The target is the stress responsive A/B barrel domain from Thorsellia.

Target sequence: MIRHIVLFRLHEFADGFDKNTNIERVKAALLACKSLPGIEKFEVITAKDGLEATMDVLLDTVFTDKSALDAYQVAPIHQEAVELIGKVRSARECFDYEI

Starting nanobody binder, numbered sequentially: EVQLVESGGGLVQPGGSLRLSCAASGGISSNDEMGWFRQAPGKEREFVAAIKIKDGTTAYADSVKGRFTISADNSKNTAYLQMNSLKPEDTAVYYCAKNSGREEIDWGQGTLVTVSS

This is the structural model for those sequences.
């Protein structure tokens, strides 16, 4: 299985919205991908008050294999999420590994 | 270096109006977004309004919607915040912000608005 972890930092405002609104927009767009085939885990996590977070959105996913991950990355609904995220993020970090 | 300089703050009675200006010395490009934030004493900075320069799309915090209007004049490199029907709760330092798509947002030094009888 492949674990795919992505972290995003968002601008204080972008695309005509403030950060808090853009966090909810990004979360909704990512969660729309949850029903795609080959997904074992799909969690979208945002910062909690009282815990340290230098990034705003954590995507934590597990795919059955590399083929499922590749299909996810090219899926139209995922590409809609990528387009939104590209308008509002100030940073992206990614880490994939086999489990 | 981009500098943003706010002006137009002051003391006003409840129900009054003020117009804030933000002069952007580096200019305002069509791909920029301009915003206003505010910080009351002892509170965190909060979003007030934003405008996308390219198409004029605006957004407002619920607390100011219908009372405040953001605008920009690219020929003057200036963004504006028209504040009407002011309330004591609007008392804060108001900050102009510019998002040019770079990693960091540019911030002004702030202008104080006091709403008090």
């Amino acid at each position: 299985m492949i674990r795919h972890i992505v972290l995003f930092r968002l601008h204080e405002f972008a695309d005509g919205f403030d950060k808090n609104t853009n966090i909810e927009r990004v979360k909704a767009a990512l969660l729309a991908c949850k029903s795609l085939p080959g997904i074992e885990k799909f969690e979208v996590i945002t910062a909690k008050d009282g815990l340290e977070a230098t990034m705003d959105v954590l995507l934590d996913t597990v795919f059955t294999d590399k083929s499922a991950l590749d299909a996810y990355q090219v899926a139209p609904i995922h590409q809609e999420a990528v387009e939104l995220i590209g308008k509002v993020r100030s940073a992206r970090e990614c880490f994939d590994y086999e489990i | 270096e981009v500098q943003l300089v706010e002006s137009g703050g002051g003391l006003v009675q409840p129900g009054g109006s003020l117009r804030l200006s933000c002069a952007a010395s580096g200019g305002i490009s069509s791909n920029d977004e301009m915003g206003w934030f505010r910080q009351a004493p002892g509170k965190e900075r909060e979003f007030v309004a934003a405008i996308k320069i390219k198409d004029g799309t605006t957004a407002y915090a619920d607390s100011v919607k219908g009372r405040f209007t953001i605008s920009a004049d690219n020929s003057k490199n200036t963004a504006y915040l028209q504040m009407n029907s002011l309330k004591p709760e609007d008392t804060a330092v108001y900050y102009c912000a510019k998002n040019s798509g770079r990693e960091e947002i540019d911030w002004g030094q702030g202008t104080l608005v006091t709403v008090s009888s």

All structures and binding effects here are computed estimates that await experimental confirmation.

## Variant 1: Lys52Pro and Ala97Ser

Lys52Pro with Ala97Ser, compared with the starting design, is predicted to reduce affinity. In the starting binder, Lys52 of CDR2 lies against target Asp15 and Gly16, forming a salt bridge with Asp15, while Ala97 of CDR3 packs against target Phe13. The variant has no reliable pose. Proline removes the charge and serine puts a hydroxyl beside an aromatic ring, so either could be responsible.

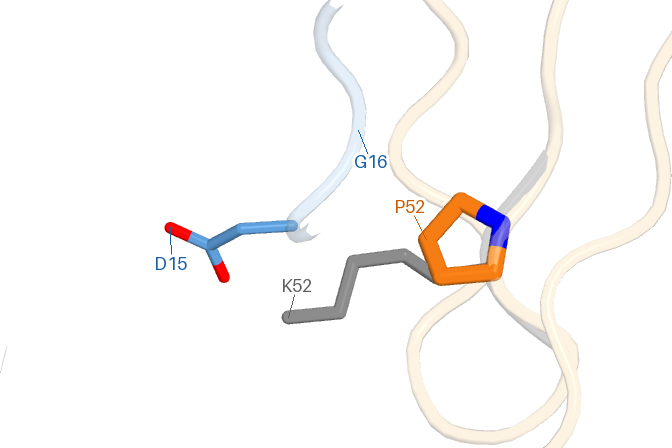
Lys52Pro near target Asp15 and Gly16, overlaid on the earlier pose, with the old side chain gray, the new one orange and target residues blue. Here and below, any dashes link polar atoms that lie close in one sampled model; the text goes by what most predictions agree on, which may be fewer bonds.

## Variant 2: Glu103Pro

Glu103Pro in CDR3 has a neutral influence on predicted binding. Glutamate and proline alike only graze target His11 and Ser90, which suggests that this peripheral position contributes little. The starting design remains the running best.

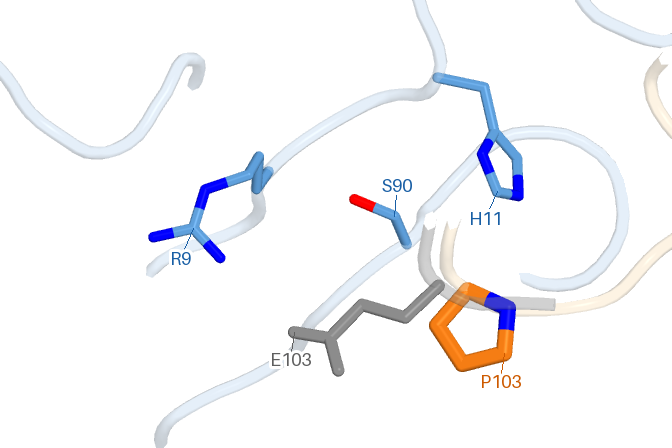
Glu103Pro with target Arg9, His11 and Ser90.

## Variant 3: Ala59Asn

Set against the running best, the Ala59Asn variant shows superior predicted binding. Alanine at this CDR2 position scarcely reaches target Gly16. Asparagine hydrogen-bonds to the Gly16 backbone and packs against both Gly16 and Phe17. Glycine leaves its main chain accessible, which probably suits a small amide. This becomes the running best.

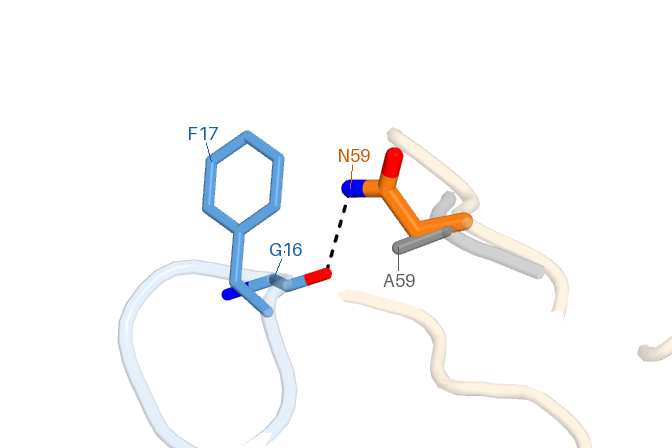
Ala59Asn with target Gly16 and Phe17.

## Variant 4: Asn59Ser and Asn99Leu

Asn59Ser with Asn99Leu is predicted to reduce affinity sharply. Binder Asn99, in CDR3, packs against target His11 and Phe13 and hydrogen-bonds to the Phe13 backbone. Leucine has no polar side-chain group, and serine at 59 may be too short to reach target Gly16. No credible pose emerges, and the two effects cannot be separated.

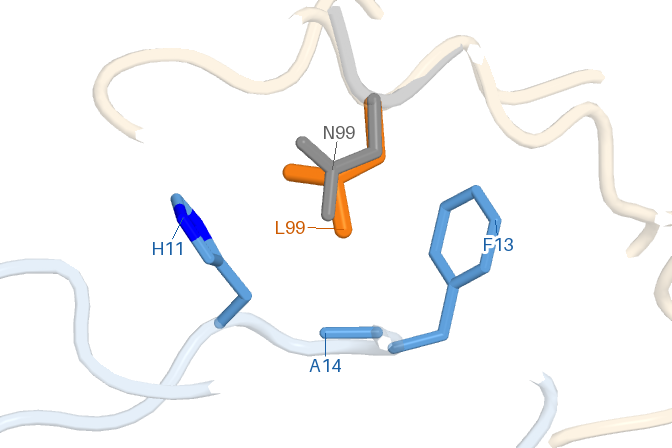
Asn99Leu overlaid on the earlier pose, with target His11, Phe13 and Ala14.

## Variant 5: Glu33Ser

Glu33Ser in CDR1 strongly disfavors binding in the model. The binder's glutamate runs along target Phe13, Ala14 and Asp15 and hydrogen-bonds to the backbone of Asp15 and Gly16. With serine, the complex cannot be placed with confidence. A carboxylate is a good acceptor for backbone NH groups, and a short hydroxyl is probably a poor substitute.

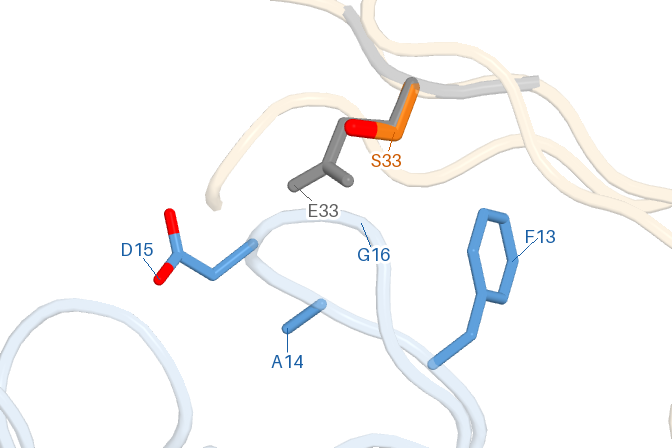
Glu33Ser overlaid on the earlier pose, with target Phe13 through Gly16.

## Variant 6: Asn99His

The Asn99His variant is computed to bind less well than the running best. Histidine keeps the packing against target His11 and Phe13, reaches Ala14 and hydrogen-bonds to His11, but it loses the bond to the Phe13 backbone. The added contacts apparently do not make up for that main-chain anchor.

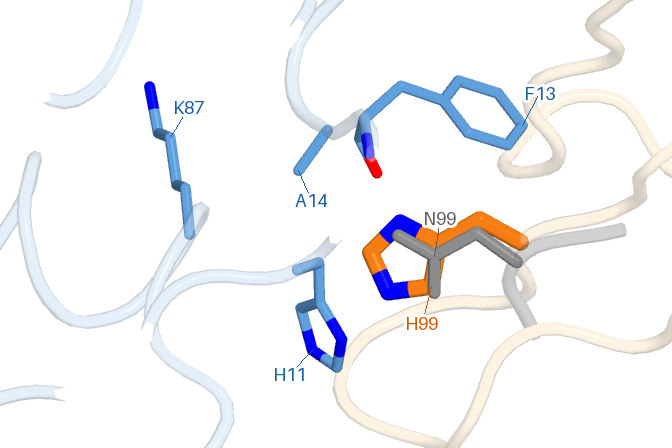
Asn99His with target His11, Phe13, Ala14 and Lys87.

## Variant 7: Asn59Asp and Asn99Arg

Asn59Asp with Asn99Arg is predicted to cut affinity substantially. Both binder asparagines had bonded to the target backbone, at Gly16 and Phe13 respectively, and the variant yields no dependable pose. Aspartate keeps the shape but lacks the amide donor, while arginine is much longer and positively charged. Either change could upset the fit.

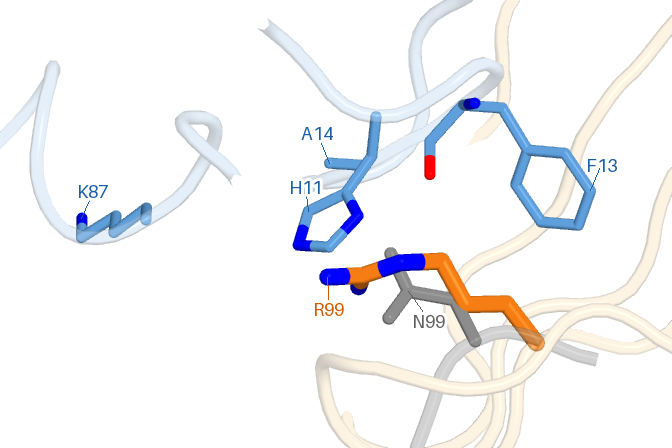
Asn99Arg with target His11, Phe13, Ala14 and Lys87.

## Variant 8: Lys98Trp

Lys98Trp in CDR3 disfavors predicted binding. Lysine makes only glancing contact with target Phe13, and tryptophan does no more despite its size. The contacts do not explain the loss.

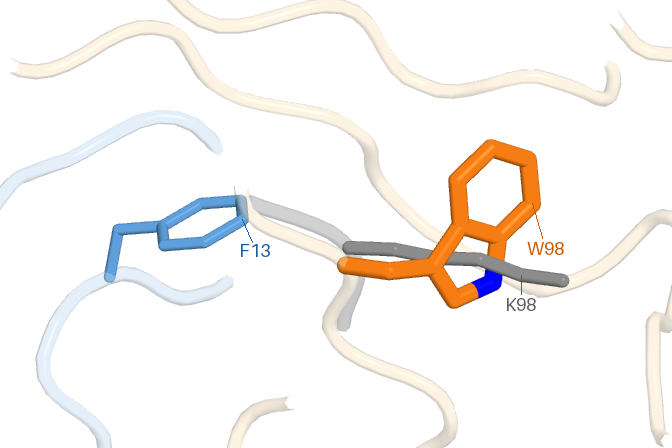
Lys98Trp with target Phe13.

## Variant 9: Asn59Asp and Ile105Tyr

The variant combining Asn59Asp and Ile105Tyr is far inferior to the running best in predicted binding. Binder Ile105, in CDR3, rests against target His11 and Phe13, where tyrosine may be too bulky. The pose is uncertain, however, and aspartate again replaces the amide that bonded to target Gly16, so the ring alone cannot be blamed.

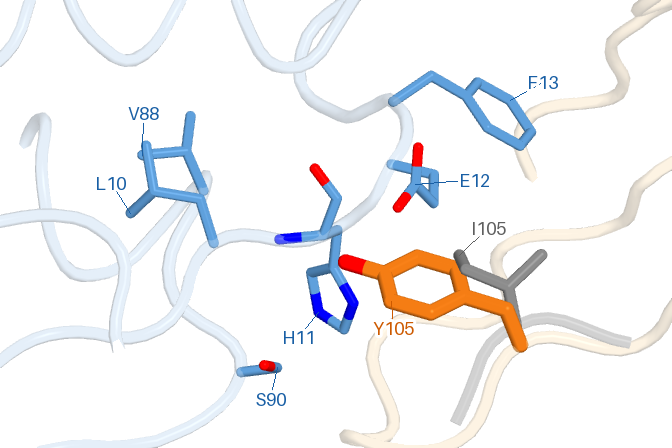
Ile105Tyr overlaid on the earlier pose, with target residues including His11, Glu12 and Phe13.

## Variant 10: Glu33Trp and Lys98Tyr

Glu33Trp with Lys98Tyr is expected to reduce affinity greatly. Tryptophan puts a large ring where the binder's carboxylate met the backbone of target Asp15 and Gly16, and tyrosine replaces a lysine that only skimmed target Phe13. No trustworthy pose results. Both positions have already proved sensitive individually, so both may contribute.

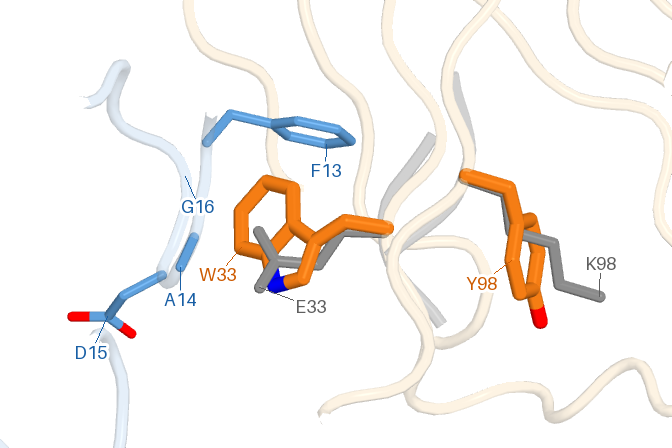
Glu33Trp and Lys98Tyr overlaid on the earlier pose, with target Phe13 through Gly16.

## Variant 11: Glu33Asp and Ile105Glu

Glu33Asp together with Ile105Glu favors predicted binding. The shorter Asp33 retains the hydrogen bonds to the backbone of target Asp15 and Gly16 and still packs against Phe13 and Ala14, though no longer against Asp15. Glu105 keeps isoleucine's contacts with target His11 and Phe13, extends to Glu12, and adds hydrogen bonds to His11 and the Glu12 backbone.

Elsewhere, binder Ala50 eases away from target Phe13, and binder Lys52 from Gly16. The new polar contacts plausibly outweigh these losses, although the gain belongs to the pair. Both replacements enter the running best.

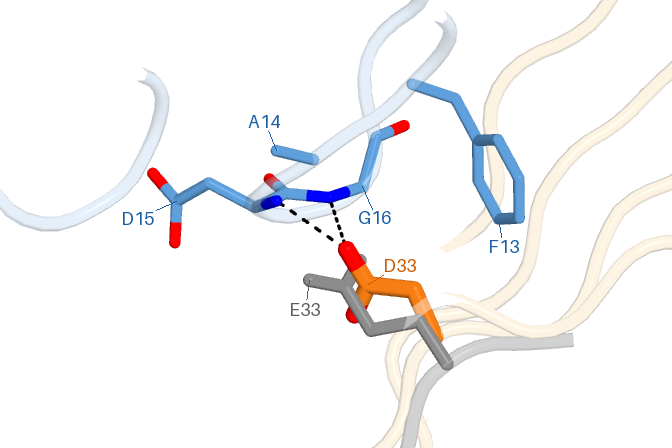
Glu33Asp with target Phe13 through Gly16.

## Variant 12: Asp33Glu

Against the new running best, the Asp33Glu variant shows far weaker predicted binding. Aspartate's hold on the backbone of target Asp15 and Gly16 gives way to an unresolved pose. Glutamate served here when binder position 105 was isoleucine, so the two sites appear coupled. With Glu105 gripping the same target loop, there may be no room for the extra methylene.

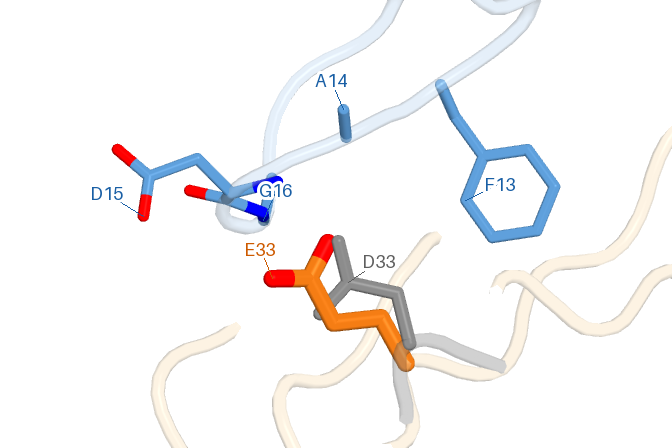
Asp33Glu overlaid on the earlier pose, with target Phe13 through Gly16.

## Variant 13: Lys98Thr

Lys98Thr is predicted to lower affinity markedly. Threonine, like lysine, only brushes target Phe13, so the contacts offer no explanation. Since tryptophan also did worse, the lysine may help shape the binder's CDR3.

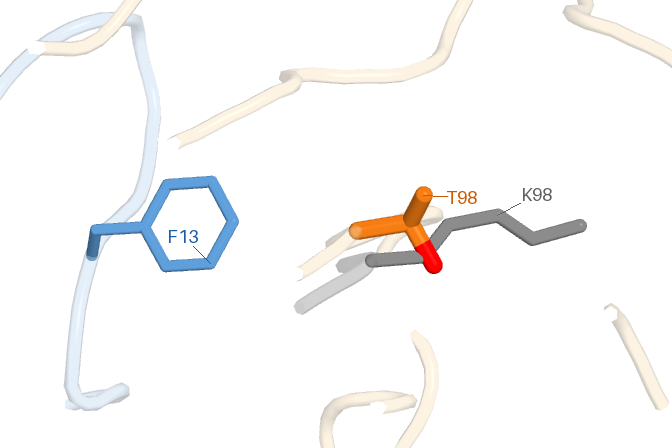
Lys98Thr with target Phe13.

## Variant 14: Asn99Met and Glu105Asn

Asn99Met with Glu105Asn, both in CDR3, strongly disfavors computed binding. Methionine is ill suited to replace the hydrogen bond to the target's Phe13 backbone, and asparagine, shorter and uncharged, may not maintain the bonds Glu105 made to target His11 and Glu12. With no reliable pose, their shares of the loss are unknown.

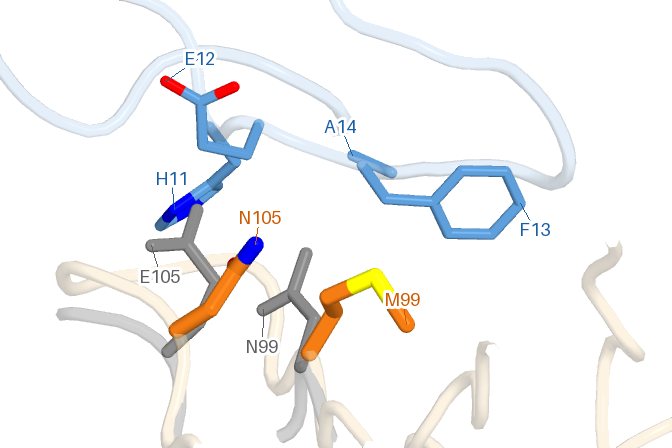
Asn99Met and Glu105Asn with target His11 through Ala14.

## Variant 15: Asn99Thr and Arg102Leu

The variant carrying Asn99Thr and Arg102Leu is inferior to the running best in predicted binding. Threonine preserves the packing against target His11 and Phe13 and the bond to the Phe13 backbone. Leu102, also in CDR3, trades arginine's faint contact with His11 for packing against target Arg89, and the backbone of binder Gly101 gains a hydrogen bond to His11. These contacts do not account for the decline.

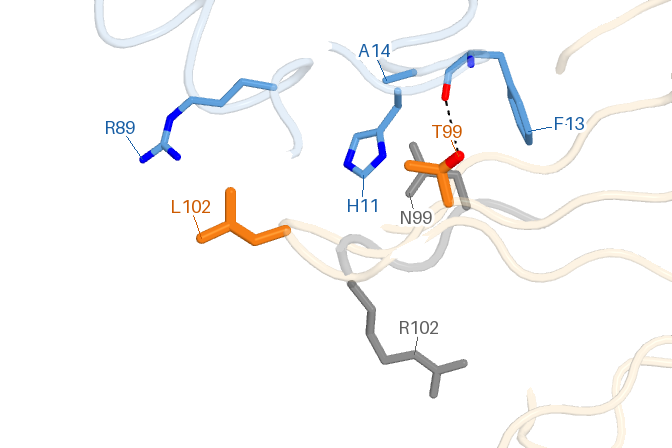
Asn99Thr and Arg102Leu with target His11, Phe13, Ala14 and Arg89.

## Variant 16: Ala50Val

Ala50Val in CDR2 is predicted to enhance affinity. In the running best, alanine is only just within reach of target Phe13 and Gly16. Valine packs against both and against Phe17, its added methyl groups probably filling a nonpolar gap near the two rings. The replacement is kept.

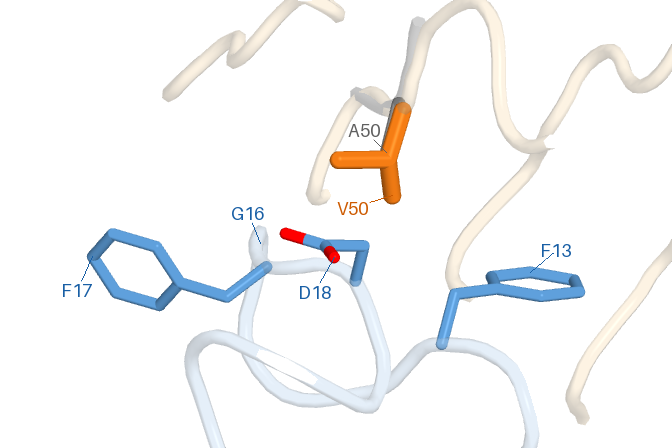
Ala50Val with target Phe13, Gly16, Phe17 and Asp18.

## What the target wants from a binder

The best design overall carries Glu33Asp, Ala50Val, Ala59Asn and Ile105Glu. It is predicted to bind far better than the starting nanobody, and its interface is modelled with confidence.

Final sequence: EVQLVESGGGLVQPGGSLRLSCAASGGISSNDDMGWFRQAPGKEREFVAVIKIKDGTTNYADSVKGRFTISADNSKNTAYLQMNSLKPEDTAVYYCAKNSGREEEDWGQGTLVTVSS

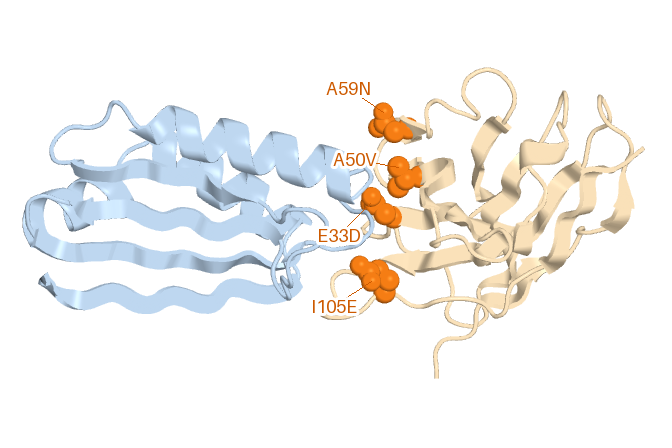
The final complex, with the target pale blue, the binder pale orange and side chains that differ from the start as orange spheres.

The predictions favor a binder that grips the target loop from His11 to Asp18 largely through its backbone. That takes polar side chains of the right length: binder Asp33 for target Asp15 and Gly16, Asn59 for Gly16, Asn99 for Phe13, and Glu105 for Glu12 and neighboring His11. Glu105 is favored in combination with the shorter acid at 33.

Around target Phe13, the models favor nonpolar packing from binder Phe37, Val50 and Ala97, with Val50 also reaching Phe17. Binder Lys52 pairs with target Asp15, while framework Trp107 and Phe47, neither of them varied, contact target Glu12 and Asp18 respectively.

The predictions argue against losing the carboxylate at binder position 33, lengthening it alongside Glu105, or replacing Lys98, despite its slight contact. Every variant that replaces Asn59 or Asn99 also fares worse, although only Asn99His tests such a change alone. Position 103 tolerates proline without predicted benefit, and none of the variants introducing an aromatic ring improves predicted binding.